# Editing a minibinder against a Burkholderiales STAS domain

The surface covered by the binder was a largely helical face of a STAS domain-containing protein from Burkholderiales, where nonpolar side chains lay among polar and charged ones. The binder was a miniprotein of 82 residues.

Target sequence: MLLLPAVITHAEVPHVLSLFKQTLDKAAAAGNVDAAMLTVDGSALQRFDSSALAVLLECQRMARAKGRAFAVQSLPQRLTELARLYGVDGLLQSA

Starting binder sequence: SRFRERFGPRLAELADRLERARDGIEELRERASSERVREKAREALENADRLVDRAPEIPEIALEIAGRRMAEYMEEMIERYR

Folding the sequences together gives this model.
């Protein structure tokens, strides 16, 4: 599981993606054979724009490329509403 | 095109890809016999339009990621329901 930082705007995107990649690499190295769901937790997220959606979409793509299920949890309602506004809410829910 | 204008010159190829995918989904919606498939296609068209309409306010890195993922989703749907 990866806990999202409190701030995600465009400057934070590469860093957060790097953290998720490390999470993926650690799961693979540990020989974790559950096709265990990789989760991203948004409970700490306080300030964000559309860059947070991009992070989530890219994390999903990275997990799919490794054959792992991906889920998000505890997203602020405002981020969920932004996903709908930009037409990407369905993409985040379809693994 | 509207897609190119809103995505800008650095994302012109992505804009073209998304526009072609949208056209393919429109074609799928017209030919599909299943109401479920038609509904999925209609939703994809609406979502693509929402992204394109808002594209100028989206940072370029975020727009590229969202646009690519959306184009891939539509392309997968077209292939799945050929």
């Amino acid at each position: 599981m990866l806990l999202l930082p409190a701030v995600i705007t465009h400057a934070e995107v590469p860093h957060v993606l790097s953290l998720f990649k490390q999470t993926l690499d650690k799961a693979a190295a540990a020989g974790n054979v559950d096709a265990a769901m990789l989760t991203v937790d948004g409970s700490a997220l306080q300030r964000f724009d559309s860059s947070a959606l991009a992070v989530l979409l890219e994390c999903q793509r990275m997990a799919r490329a490794k054959g792992r299920a991906f889920a998000v949890q505890s997203l602020p309602q405002r981020l969920t509403e932004l996903a709908r506004l930009y037409g990407v809410d369905g993409l985040l829910q379809s693994a | 095109s509207r897609f190119r204008e809103r995505f800008g010159p650095r994302l012109a190829e992505l804009a073209d890809r998304l526009e072609r995918a949208r056209d393919g989904i429109e074609e799928l919606r017209e030919r599909a016999s299943s109401e479920r498939v038609r509904e999925k296609a209609r939703e994809a068209l609406e979502n693509a339009d929402r992204l394109v309409d808002r594209a100028p306010e989206i940072p370029e890195i975020a727009l590229e990621i969202a646009g690519r993922r959306m184009a891939e989703y539509m392309e997968e749907m077209i292939e799945r329901y050929r």

Helix 3 of the binder lay along the target from Arg84 to Gly87, and the following loop met target His10. Binder helix 4 ran from target Val13 past Ala54, Glu58 and Gln60 to Leu91.

All structures and binding outcomes described here were computed rather than measured. Each step made one edit to the best binder so far, called the reference, and was judged against it.

## Step 1. p.Ala66Leu

Following p.Ala66Leu, predicted binding to the target was greatly reduced. Ala66, in binder helix 4, had only grazed target Leu57 and Val88. Leucine offered more nonpolar surface, but the variant could not be placed reliably on the target, leaving no contacts to explain the loss. The starting design remained the reference.

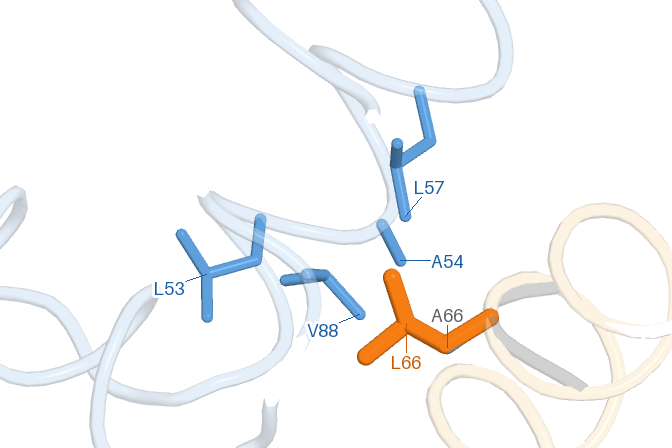
Close-up of p.Ala66Leu laid onto the reference pose, with the old side chain gray, the new one orange, and target Leu53, Ala54, Leu57 and Val88 blue. In every panel, a dashed line is a polar contact in that particular model; the text goes by what most predictions agree on, which may be fewer bonds.

## Step 2. p.Ile61Glu

With p.Ile61Glu, the binder was predicted to bind more weakly. Ile61, in binder helix 4, had rested against target Val13, whereas glutamate hydrogen-bonded to target His10. Contacts appeared elsewhere, including a salt bridge from binder Arg50 to target Asp89, but apparently did not compensate for putting a charge at a nonpolar contact. The edit was dropped.

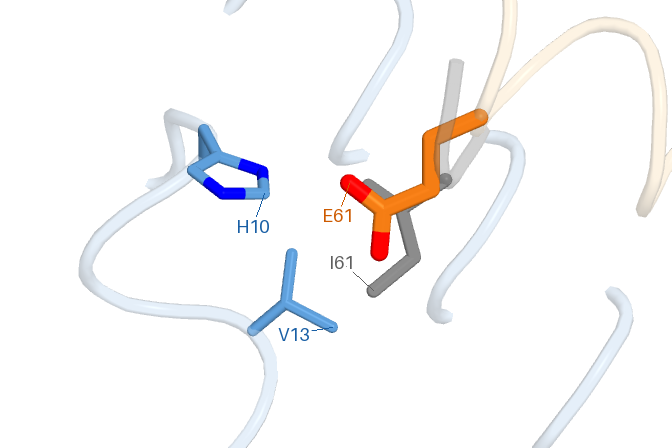
The p.Ile61Glu edit beside target His10 and Val13.

## Step 3. p.Glu43Arg

For p.Glu43Arg, the predicted outcome was a gain of affinity. The edit reversed a charge in binder helix 3, yet neither side chain touched the target consistently, so direct contacts did not explain the gain. Longer-range electrostatics or an effect on the binder's own helix may have contributed. This variant became the reference.

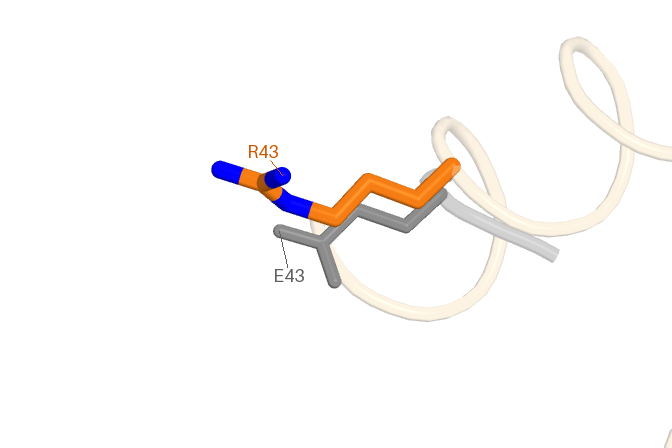
The p.Glu43Arg edit, with no target residue near enough to be drawn.

## Step 4. p.Ile61Glu

When p.Ile61Glu was made in the Arg43 background, computed binding was sharply reduced. Binder Ile61 had again lain against target Val13, and this time the glutamate variant had no dependable binding pose. Losses in two backgrounds suggested that this site preferred a nonpolar side chain, and isoleucine stayed.

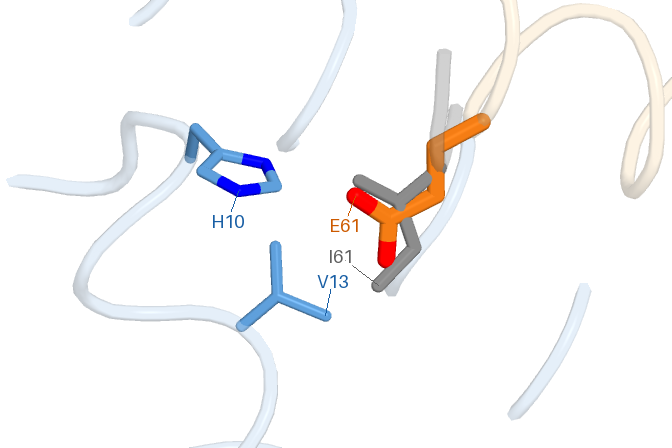
Target His10 and Val13 near the p.Ile61Glu edit.

## Step 5. p.Ile58Glu

After p.Ile58Glu, the binder was expected to bind far more weakly. Ile58, in the loop between binder helices 3 and 4, had packed against target Ser50 and Tyr86. No reliable complex emerged with glutamate. The cost of stripping water from a carboxylate, perhaps with repulsion from nearby target Asp49, was a plausible cause. The reference was unchanged.

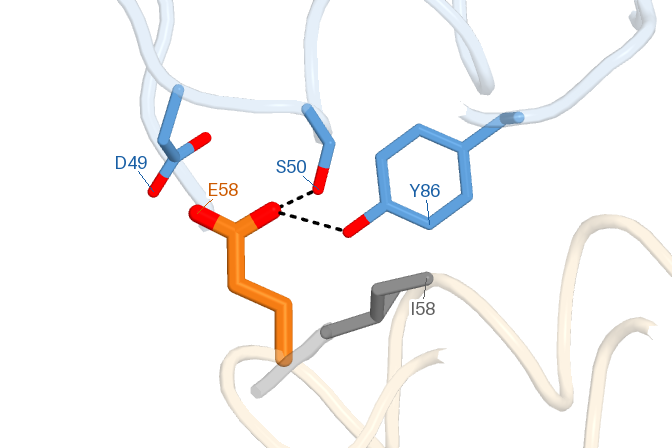
The p.Ile58Glu edit with target Asp49, Ser50 and Tyr86.

## Step 6. p.Arg69His

The prediction for p.Arg69His was a large loss of affinity. Arg69, in binder helix 4, had hydrogen-bonded to target Gln60. Histidine instead bonded to target Glu58 and the backbone of Leu57, and lay against Leu57 and Arg61, while binder Ile61 gained contact with target His10. These additions apparently could not replace arginine's reach or charge, and the edit was discarded.

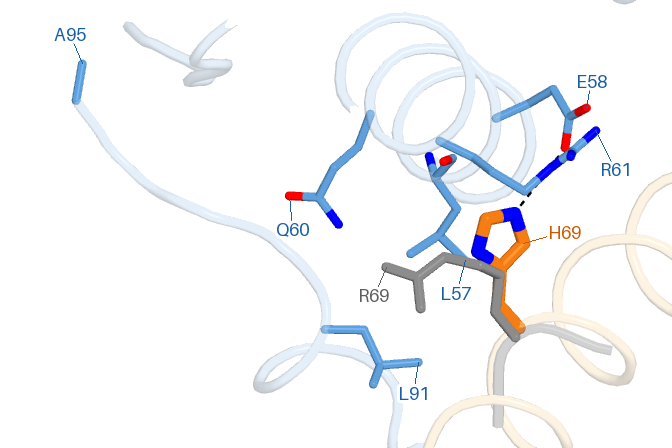
The p.Arg69His edit among target Leu57, Glu58, Gln60, Arg61, Leu91 and Ala95.

## Step 7. p.Glu57Leu

Following p.Glu57Leu, modelled binding was greatly reduced. In the reference, Glu57 of binder helix 3 both leaned on target Tyr86 and hydrogen-bonded to it. The variant's position on the target was uncertain. Since a leucine side chain cannot form hydrogen bonds, the result suggested that the tyrosine needed a polar partner here. Glutamate was retained.

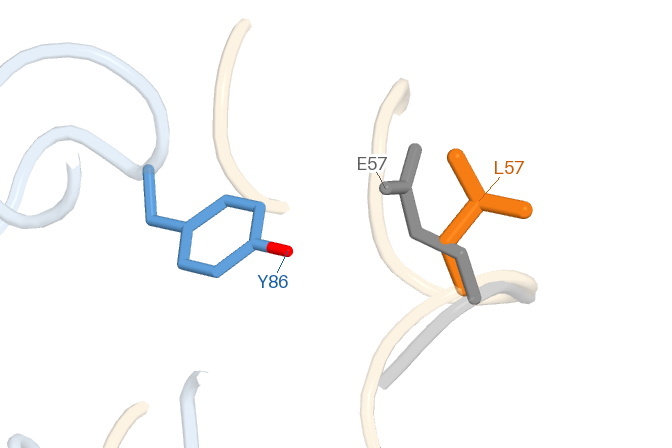
The p.Glu57Leu variant laid onto the reference pose beside target Tyr86.

## Step 8. p.Ile58Val

With p.Ile58Val, the binder was predicted to hold the target much more weakly. Valine preserved the binder loop's contact with target Tyr86 but lost the one with Ser50. It has the same branched, nonpolar character as isoleucine with one carbon fewer, so the fit here seemed to depend on length as well as chemistry. The edit was not kept.

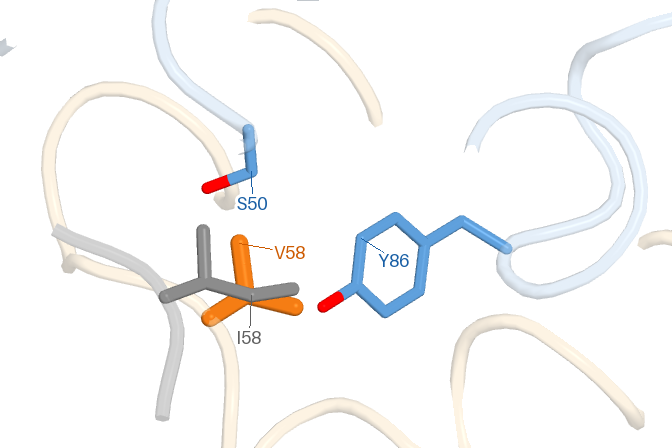
The p.Ile58Val edit with target Ser50 and Tyr86.

## Step 9. p.Arg69Tyr

For p.Arg69Tyr, the computed outcome was a large loss of affinity. Binder Arg69 had supplied the hydrogen bond to target Gln60, and the tyrosine variant gave no trustworthy pose. As with histidine, a rigid ring was probably a poor substitute for a long, flexible, positively charged side chain. Arginine stayed.

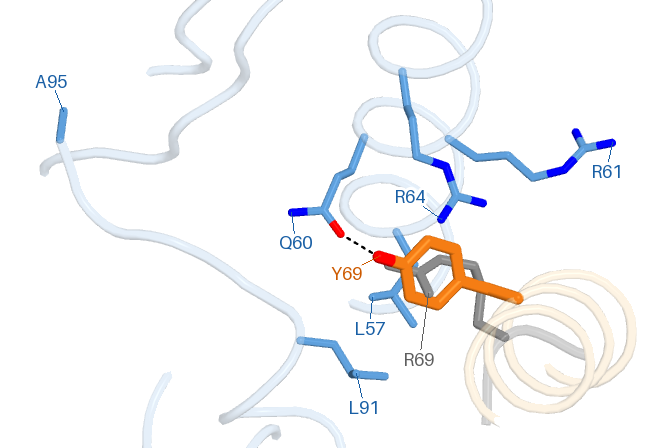
The p.Arg69Tyr edit near target Leu57, Gln60, Arg61, Arg64, Leu91 and Ala95.

## Step 10. p.Asn47Ala

After p.Asn47Ala, predicted binding was strongly reduced. Both asparagine and alanine, in binder helix 3, sat against Gly87 in a target loop. The variant even added contact between binder Ile61 and target His10, and a salt bridge between binder Glu76 and target Arg64. The contacts therefore did not account for the loss. The reference kept asparagine.

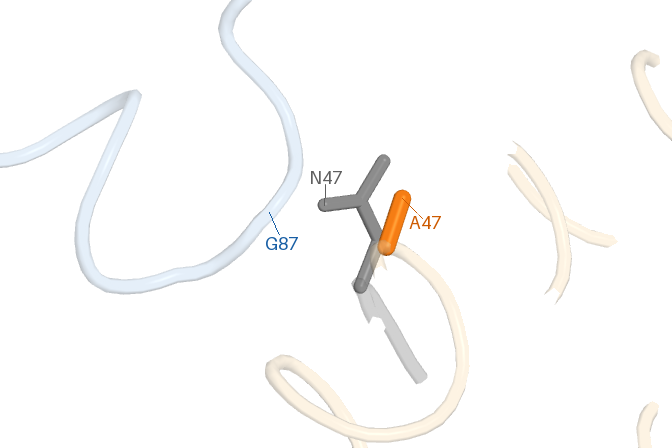
The p.Asn47Ala edit beside target Gly87.

## Step 11. p.Arg68His

Following p.Arg68His, the binder was expected to bind about as strongly as before. Arg68, in binder helix 4, had formed a salt bridge with target Glu58 while lying near the positive charge of target Arg61. Histidine made no lasting contact, and binder Arg69 gained a hydrogen bond to the backbone of target Leu57. Losing an attraction and a repulsion together may have left the balance even. The edit was not carried forward.

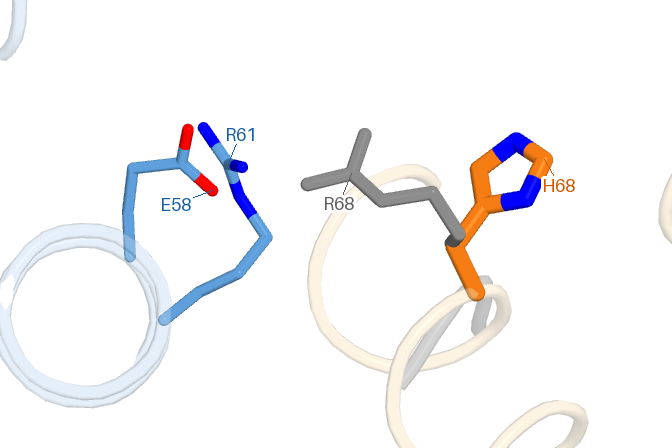
The p.Arg68His edit with target Glu58 and Arg61.

## Step 12. p.Arg54Ala

The predicted result of p.Arg54Ala was a large loss of affinity. Arg54, in binder helix 3, had stretched across target Leu85 and Tyr86, whereas alanine reached only Tyr86. New contacts from binder Leu51 to target Tyr86 and from binder Glu76 to target Arg64 did not make up the difference. Arginine's long side chain probably served as a packing surface, and it was retained.

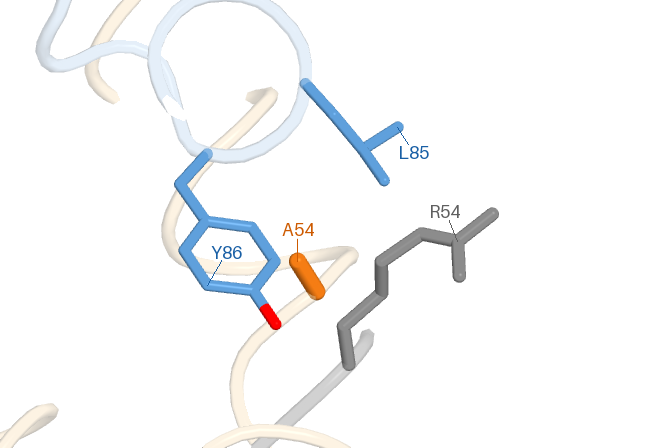
The p.Arg54Ala edit beside target Leu85 and Tyr86.

## Step 13. p.Ile65Val

Following p.Ile65Val, computed binding was reduced. Ile65, in binder helix 4, had packed against target Ala54 and Glu58. Valine touched both and also target Leu57, while binder Arg69 and Glu76 gained contacts with target Arg64. The smaller side chain may have filled the space less snugly, although the contacts alone did not show why it fared worse. The edit was dropped.

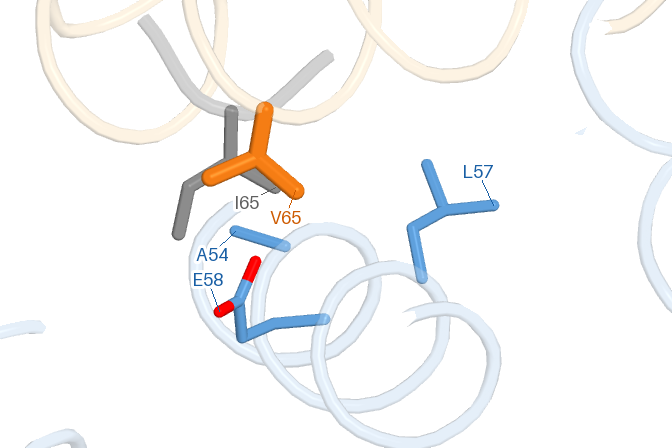
The p.Ile65Val edit with target Ala54, Leu57 and Glu58.

## Step 14. p.Ala66Leu

With p.Ala66Leu in the Arg43 background, the binder was predicted to bind far more strongly. Where alanine had only brushed target Leu57 and Val88, leucine settled against target Leu53 and Ala54, and binder Ile61 gained contact with target His10. Fuller burial of this nonpolar patch probably explained the gain, and the variant became the reference.

The same edit had scored a large predicted loss in step 1, where the binder differed only at position 43. Its effect thus depended on the background, for reasons the contacts did not reveal.

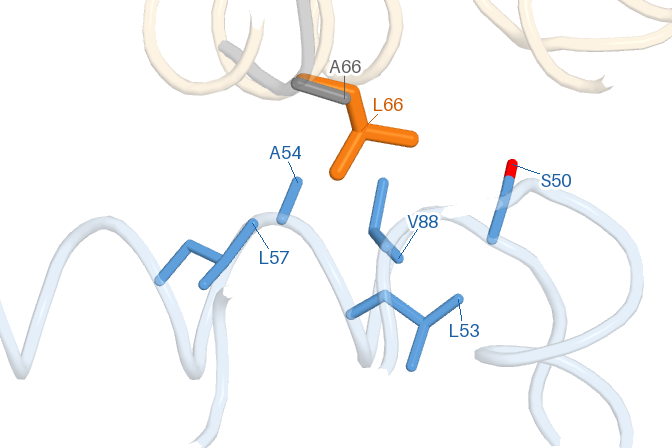
The p.Ala66Leu edit among target Ser50, Leu53, Ala54, Leu57 and Val88.

## Step 15. p.Pro59Phe

For p.Pro59Phe, the modelled outcome was a large loss of affinity. Pro59, in the binder loop, had rested on target His10, and the variant could not be positioned with confidence. Phenylalanine may have crowded the site, or the loop may have needed proline's restraint on its backbone. Proline stayed.

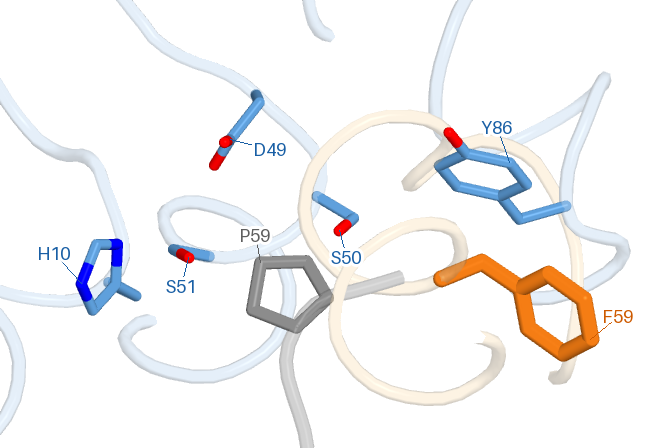
The p.Pro59Phe variant laid onto the reference pose, with target His10, Asp49, Ser50, Ser51 and Tyr86.

## Step 16. p.Asn47Arg

After p.Asn47Arg, predicted binding was greatly reduced. Binder Asn47 had lain against target Gly87, but arginine yielded no dependable complex. With both a smaller and a larger replacement disfavored, this spot on the target loop appeared to suit a neutral polar residue of moderate size. The reference was unchanged.

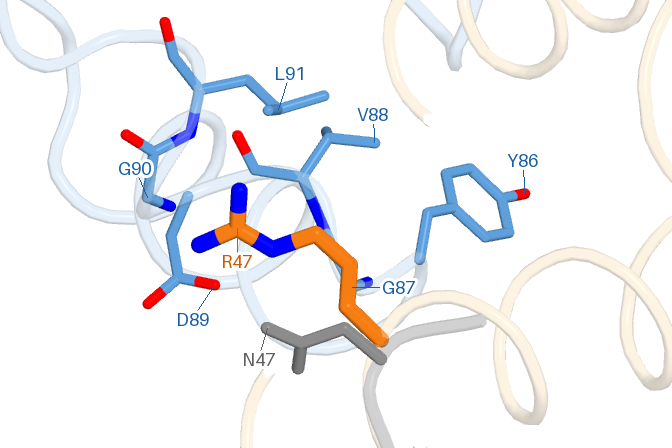
The p.Asn47Arg variant laid onto the reference pose, with target residues Tyr86 through Leu91.

## Step 17. p.Ile58Arg

Following p.Ile58Arg, the binder was expected to bind much more weakly. Binder Ile58 had still been seated on target Ser50 and Tyr86, whereas the variant's placement was unresolved. Both charges and the shorter valine had now fared poorly, pointing to a close nonpolar fit. Isoleucine was retained.

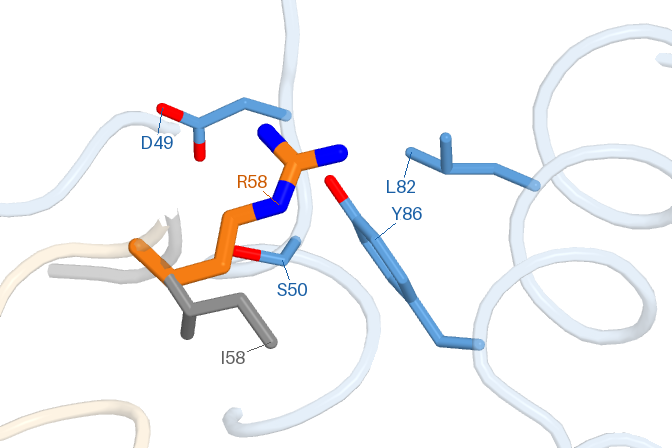
The p.Ile58Arg edit with target Asp49, Ser50, Leu82 and Tyr86.

## Step 18. p.Arg69Tyr

For p.Arg69Tyr in the Leu66 background, the prediction was a large loss of affinity. Binder Arg69 had touched target Leu57 and bonded to Gln60, despite the like charge of nearby Arg64. Tyrosine hydrogen-bonded to target Glu58 and the Leu57 backbone and lay against Leu57 and Arg61, while binder Ile65 lost contact with target Glu58. Histidine had made the same exchange of partners, strengthening the inference that reaching target Gln60 mattered. The edit was discarded.

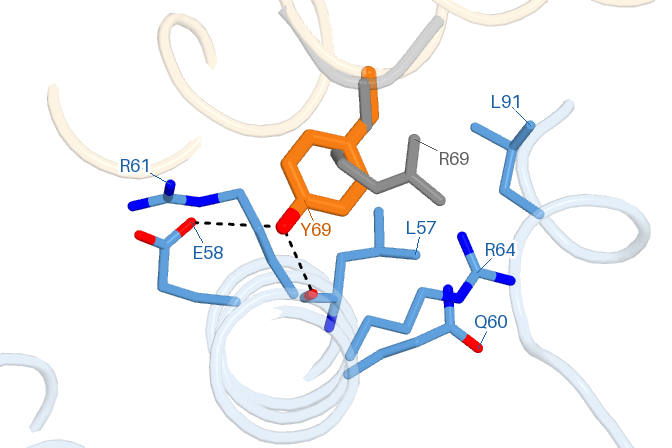
The p.Arg69Tyr edit among target Leu57, Glu58, Gln60, Arg61, Arg64 and Leu91.

## The final design

The best design overall was that of step 14, which carried p.Glu43Arg and p.Ala66Leu and was predicted to bind far more strongly than the starting binder. Its interface was modelled with confidence.

Final binder sequence: SRFRERFGPRLAELADRLERARDGIEELRERASSERVREKARRALENADRLVDRAPEIPEIALEILGRRMAEYMEEMIERYR

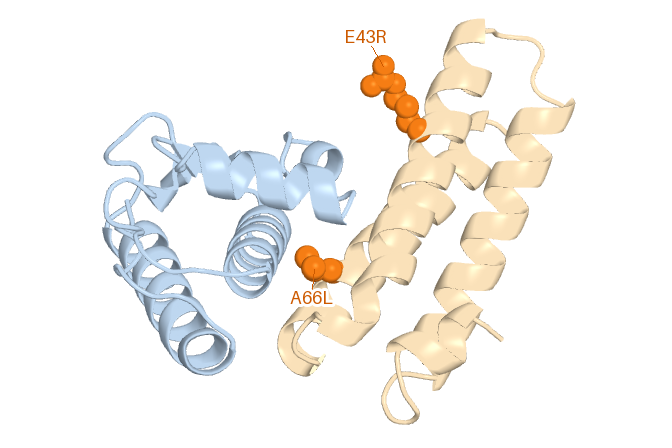
The whole final complex, with the target pale blue, the binder pale orange, and the edited side chains Arg43 and Leu66 as orange spheres.

## What the target wanted from a binder

The predictions favored a closely fitted nonpolar center: binder Ile58 on target Ser50 and Tyr86, Pro59 on target His10, Ile61 on target His10, Val13 and Pro14, and Ile65 on target Ala54 and Glu58. Binder Leu66 extended this packing to target Leu53, but helped only when binder position 43 held arginine rather than glutamate.

Around that center, they favored particular polar side chains: binder Asn47 against target Gly87, a long Arg54 across target Leu85 and Tyr86, Glu57 bonded to target Tyr86, and a flexible Arg69 reaching target Gln60. Binder position 68 tolerated histidine despite losing its salt bridge. Binder Arg50, Ala62 and Tyr73 also touched the target but were never varied.

The changes to avoid in the binder, according to the predictions, were a charge at 58, glutamate at 61, shorter side chains at 54, 58 or 65, aromatic rings at 59 or 69, leucine at 57, and alanine or arginine at 47. Additional contacts were not enough to recommend a design, since several variants gained them while losing predicted affinity.